Designing a nanobody against a bacterial haloacid dehalogenase

An aspartate in a loop is the most distinctive residue of this site on a bacterial haloacid dehalogenase, since both CDR1 and CDR2 of the starting nanobody converged on it. The structures and the effects on binding described here were all computed, not measured.

Target sequence: MKKLYIFDMGGVLCCDFNDIPVISAYLGITEENFFVCAGGNFRELLDGKINSNEFWVRFSLRYGKKVKEELFGKFFNPGIIQGTKDIIEQLRNNSRVVCGTNTIDSHYYYLLNQGSYEIFDEVYASNLMGISKPDPDFYWHILRSECVKPEEAVFIDDTEENVLSAQKIGINSILFTDSDSLKTGLKN

Starting nanobody: EVQLVESGGGVVQPGGSLRLSCAASGFTISDYVMYWYRQAAGIERELIASIYSNGKTQYVDSVKGRFTISRDNSENTMYLQMNSLRAEDTGLYYCAKFPRSSASIYEYYGDNILVWGQGTLVTVSS

Numbering runs sequentially along each chain and follows no antibody scheme. At the start, that aspartate, target Asp16, lay against binder Val33 and Tyr52 and hydrogen bonded to binder Ser53. CDR2 also engaged target Asn77, the binder's Tyr35, Leu47 and Phe98 gathered around target Pro21 in a helix, and CDR3 reached across to target Phe42 and Asp158. Each trial began from the current lead, meaning the best design so far.

Trial 1. The Y35W variant was predicted to be a worse binder than the starting design and was dropped. In CDR1, Tyr35 had rested on target Pro21, and tryptophan kept that contact while reaching Val22. Elsewhere, binder Tyr52 gained a hydrogen bond to target Asp19, and binder Tyr106 lost one to target Thr103. The larger ring may have shifted the fit, though the contacts give no clear explanation.

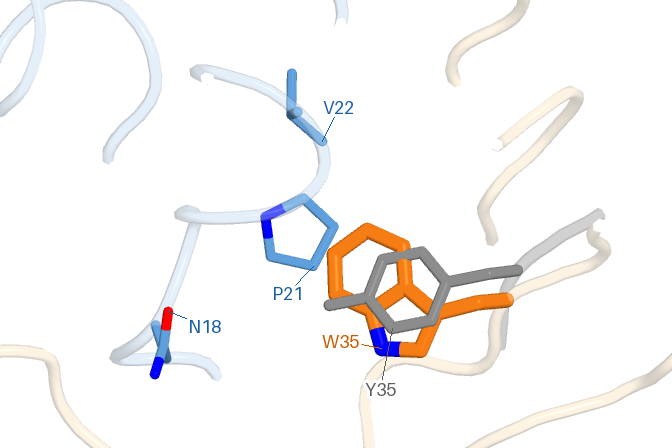
Y35W beside target Asn18, Pro21 and Val22, with the old side chain in gray, the new one in orange and target residues in blue. The close-ups each come from a single predicted structure, whose polar contacts are dashed; the text goes by what most predictions agree on, which may be fewer bonds.

Trial 2. K56E, in CDR2, strongly disfavored predicted binding and was discarded. Lys56 had leaned on target Asn77 and hydrogen bonded to it, whereas the variant could not be placed reliably on the target. Glutamate cannot stand in for lysine as a hydrogen bond donor, and its negative charge may suit this aspartate-bearing surface poorly.

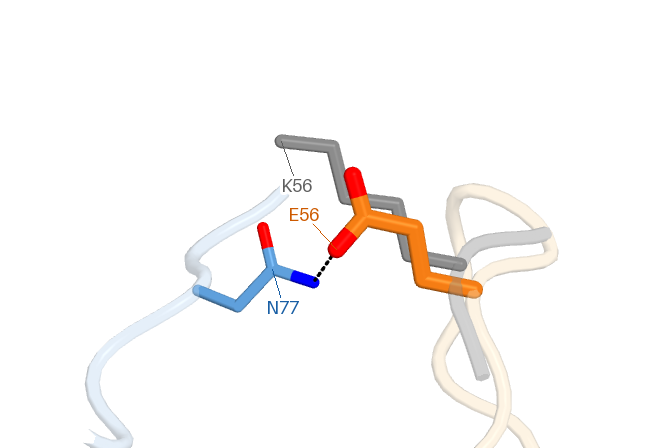
K56E beside target Asn77.

Trial 3. Y52H probably impaired binding severely, according to the prediction, so the starting design stayed. Tyr52 in CDR2 had lain across target Asp16 and Asn77, and with histidine no convincing binding arrangement emerged. The smaller, more polar ring may have spanned those residues less well.

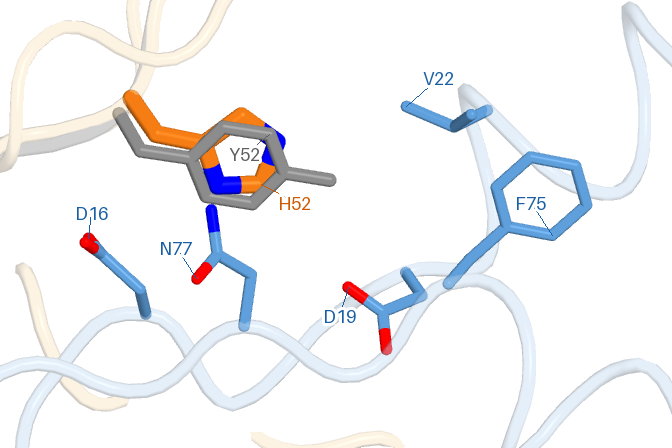
Y52H among target Asp16, Asp19, Phe75 and Asn77.

Trial 4. The Y35I variant came out as a far worse predicted binder than the current lead and was set aside. Tyrosine had covered target Pro21, but with isoleucine the nanobody's placement became uncertain. Flat aromatic rings stack well on proline, which a branched aliphatic chain cannot imitate. Given the tryptophan result, size seems to matter too.

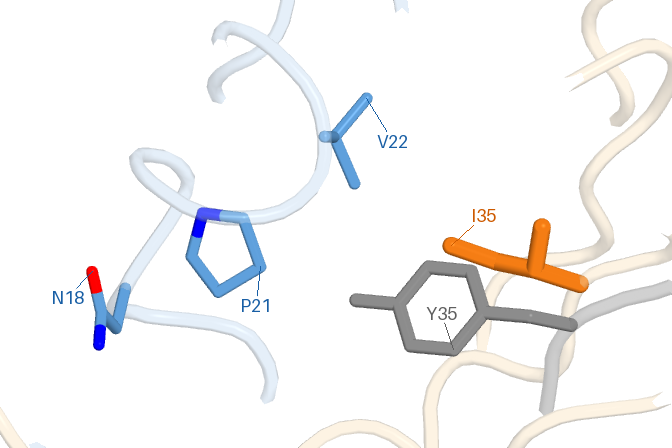
Y35I next to target Asn18, Pro21 and Val22.

Trial 5. D111G, in CDR3, favored predicted binding, and the variant became the current lead. Neither aspartate nor glycine made lasting contact with the target, and binder Tyr106 actually lost its contact with target Phe17 and its hydrogen bond to Thr103. The contacts therefore do not explain the gain. Removing a negative charge or freeing the loop backbone might have helped.

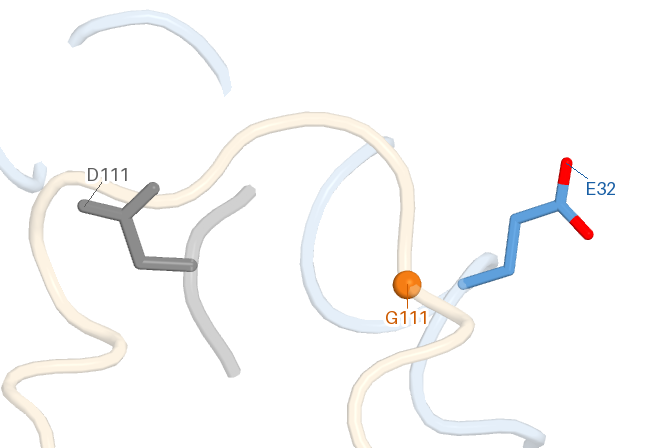
D111G with target Glu32, the old binder superimposed on the new pose.

Trial 6. Y52V was expected to impair binding greatly and was not kept. Without the tyrosine ring against target Asp16 and Asn77, the modelled complex had no dependable geometry. Valine is probably too short to bridge them.

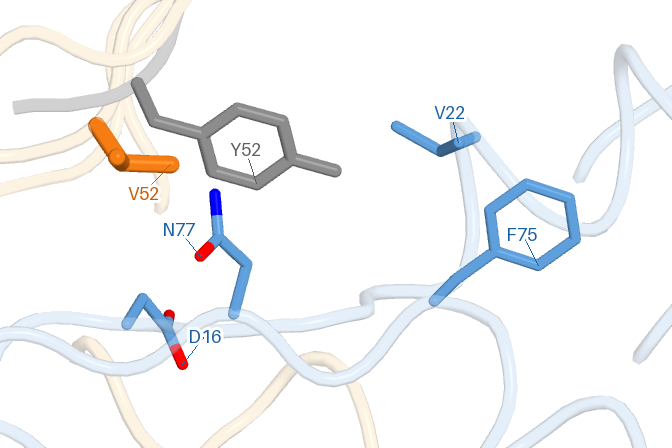
Y52V among target Asp16, Val22, Phe75 and Asn77.

Trial 7. The S53K variant was computed to bind far worse than the current lead, so serine stayed. Ser53 in CDR2 had hydrogen bonded to target Asp16 through both backbone and side chain, while the lysine variant gave no trustworthy complex. A positive charge beside an aspartate looks attractive, but this spot apparently has room only for a short donor.

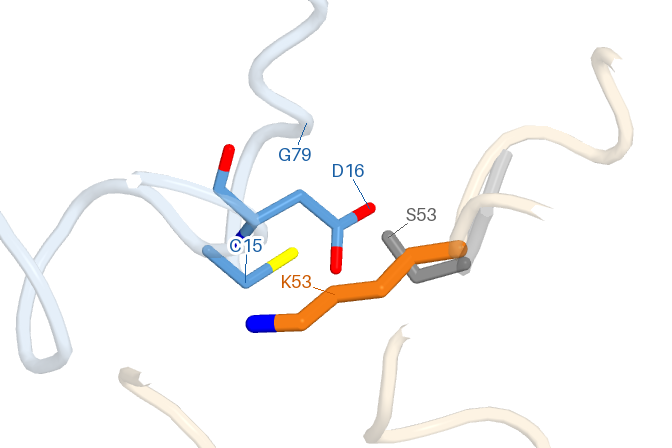
S53K near target Cys15, Asp16 and Gly79, the variant superimposed on the earlier design's pose.

Trial 8. Y52T weighed heavily against predicted binding and was rejected. Threonine hydrogen bonded to target Asn77, and binder Gln58 picked up target Val22, but the tyrosine's packing against Asp16 and Asn77 was gone. A small polar side chain seems a poor trade for that broad ring surface.

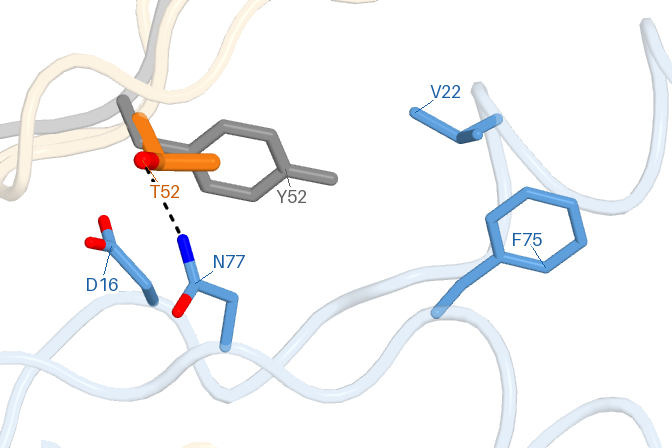
Y52T with target Asp16, Val22, Phe75 and Asn77.

Trial 9. Q58F was predicted to improve binding and joined D111G in the current lead. Gln58 in CDR2 had touched only target Phe75, whereas phenylalanine also reached Val22 and Ala25. These helical residues form a hydrophobic patch, which plausibly suits a nonpolar ring better than an amide. Elsewhere, binder Tyr35 gained a hydrogen bond to target Asp19, binder Arg100 met target Asp158, and binder Lys56 took over from Asn54 in hydrogen bonding to target Asn77.

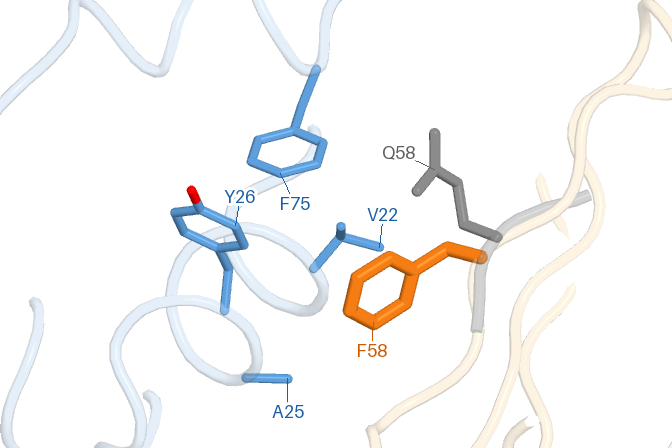
Q58F facing target Val22, Ala25, Tyr26 and Phe75.

Trial 10. The Y52M variant was modelled as a far worse binder than the current lead and went no further. By now Tyr52 contacted target Asp16, Asp19 and Asn77, with a hydrogen bond to Asp19. Methionine retained only the Asn77 contact, suggesting that flexible hydrophobic bulk cannot replace a rigid ring tipped with a hydroxyl.

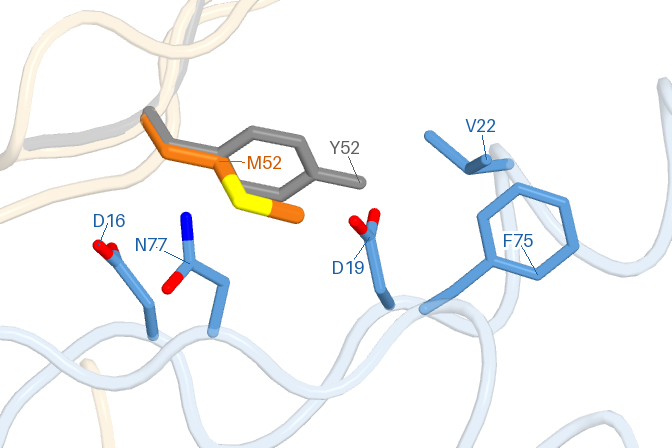
Y52M among target Asp16, Asp19, Phe75 and Asn77.

Trial 11. F98N, in CDR3, disfavored computed binding, and phenylalanine was retained. Phe98 had sat against target Asn18 and Pro21. Asparagine kept the Asn18 contact and added a hydrogen bond there, but let go of the proline. Binder Tyr35 and Tyr52 also lost their hydrogen bonds to target Asp19. New contacts elsewhere, including binder Tyr106 on target Phe42, apparently did not compensate.

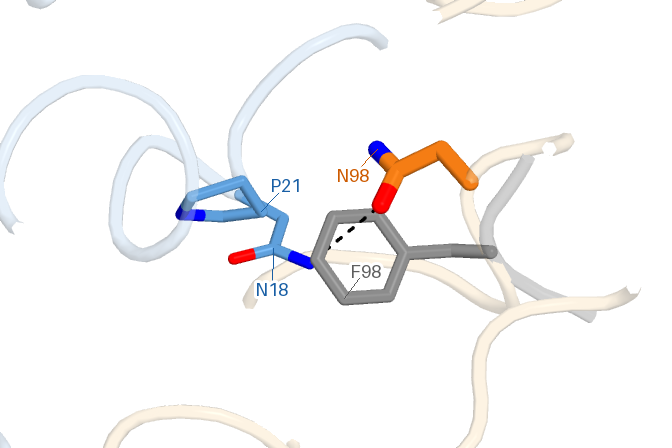
F98N beside target Asn18 and Pro21.

Trial 12. V33H probably improved binding, going by the prediction, and was carried forward with D111G and Q58F. Like valine, this CDR1 histidine lay against target Asp16 and made a backbone hydrogen bond to it. The differences appeared elsewhere. Binder Tyr35 and Tyr52 released target Asp19, and Tyr52 instead hydrogen bonded to the backbone of target Phe75. Binder Asn54 regained its bond to target Asn77, and framework Glu44 touched target Thr30. The benefit may have come from this resettling of the interface.

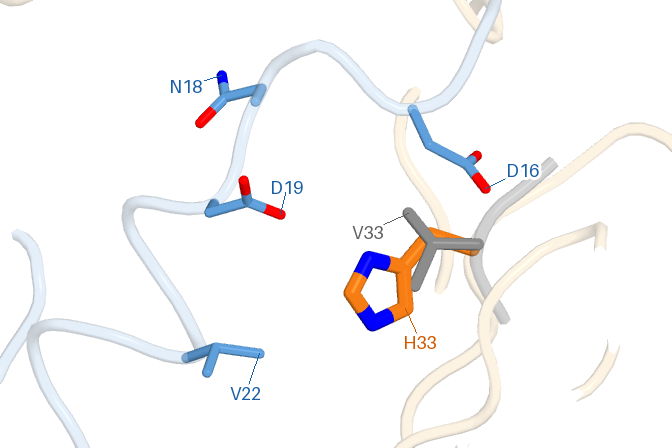
V33H near target Asp16, Asn18, Asp19 and Val22.

Trial 13. The F58Q variant was a far worse predicted binder than the current lead, so Phe58 stayed. The ring had covered target Val22, Ala25, Tyr26 and Phe75, while glutamine reached only Phe75. Binder Glu44 also lost target Thr30. This reversal supports the idea that covering the hydrophobic patch matters.

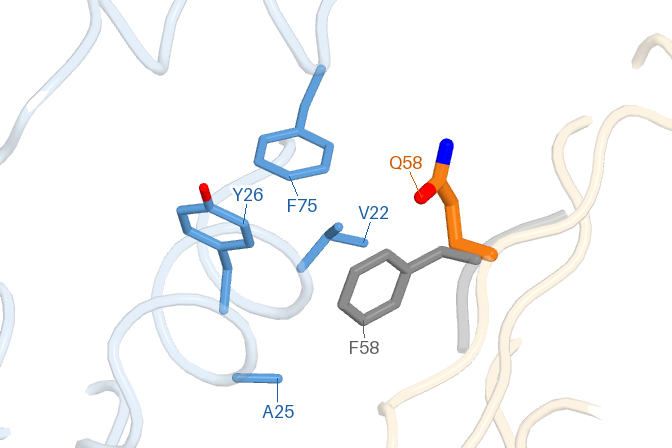
F58Q facing target Val22, Ala25, Tyr26 and Phe75.

Trial 14. Y52H, now made in the current lead, disfavored predicted binding and was not adopted. Tyrosine had packed against target Asp16 and Asn77 and bonded to the Phe75 backbone. Histidine touched Asn77 and Pro78 and bonded to the Asn77 backbone, leaving Asp16 behind. Binder Lys56 and Glu44 lost their packing as well. The setback was milder than in trial 3, perhaps because the replacements accumulated since then steadied the complex.

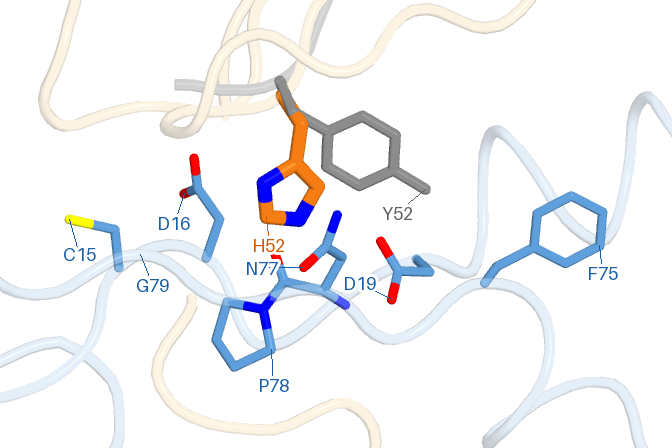
Y52H among target Asp16, Phe75, Asn77 and Pro78.

Trial 15. H33Y was predicted to impair binding sharply, and histidine remained. Tyrosine preserved the packing and backbone hydrogen bond with target Asp16 and added Val22, while binder Lys56 slipped off target Asn77. Such modest changes hardly explain so large a drop, although the longer side chain may have crowded its neighbors.

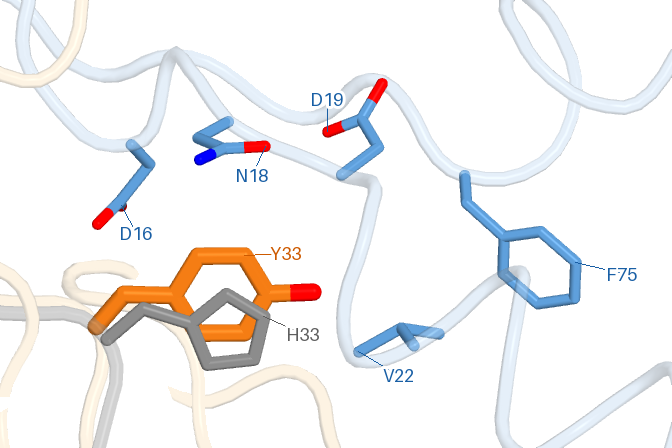
H33Y near target Asp16, Asp19, Val22 and Phe75.

The best design overall was V33H+Q58F+D111G, from trial 12. It was predicted to bind far better than the start, with a confidently modelled interface.

Final nanobody: EVQLVESGGGVVQPGGSLRLSCAASGFTISDYHMYWYRQAAGIERELIASIYSNGKTFYVDSVKGRFTISRDNSENTMYLQMNSLRAEDTGLYYCAKFPRSSASIYEYYGGNILVWGQGTLVTVSS

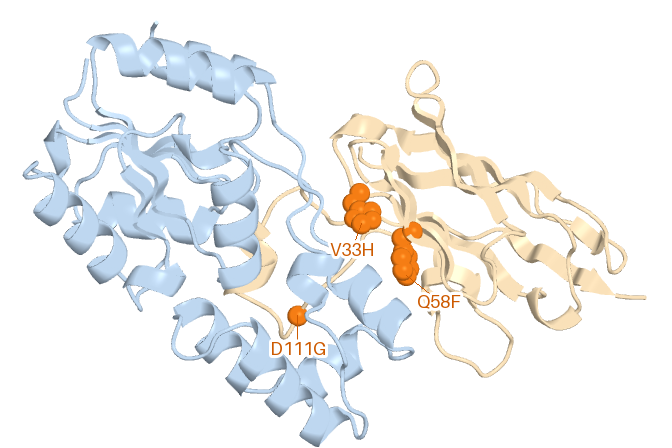
The whole final complex, with the target in pale blue, the binder in pale orange and the side chains changed by V33H+Q58F+D111G as orange spheres.

For this target, the predictions favor a close fit around the loop residues Asp16 and Asn77. On the binder, that means histidine at 33 rather than valine or tyrosine, a small hydrogen bonding serine at 53, and lysine rather than glutamate at 56. Position 52 wants tyrosine, as every alternative tried there fared worse.

Against the target's helices, the predictions favor aromatic rings: binder Phe58 over Val22, Ala25, Tyr26 and Phe75, and binder Tyr35 and Phe98 on Pro21. In CDR3 they prefer glycine to aspartate at 111. The final model also paired binder Arg100 with target Asp158 in a salt bridge and binder Tyr37 with target Glu31 in a hydrogen bond, though neither position was varied. The predictions argue against trading the interface rings for smaller or more flexible side chains, and against going larger than histidine at 33, tyrosine at 35 or serine at 53, even where that adds a contact.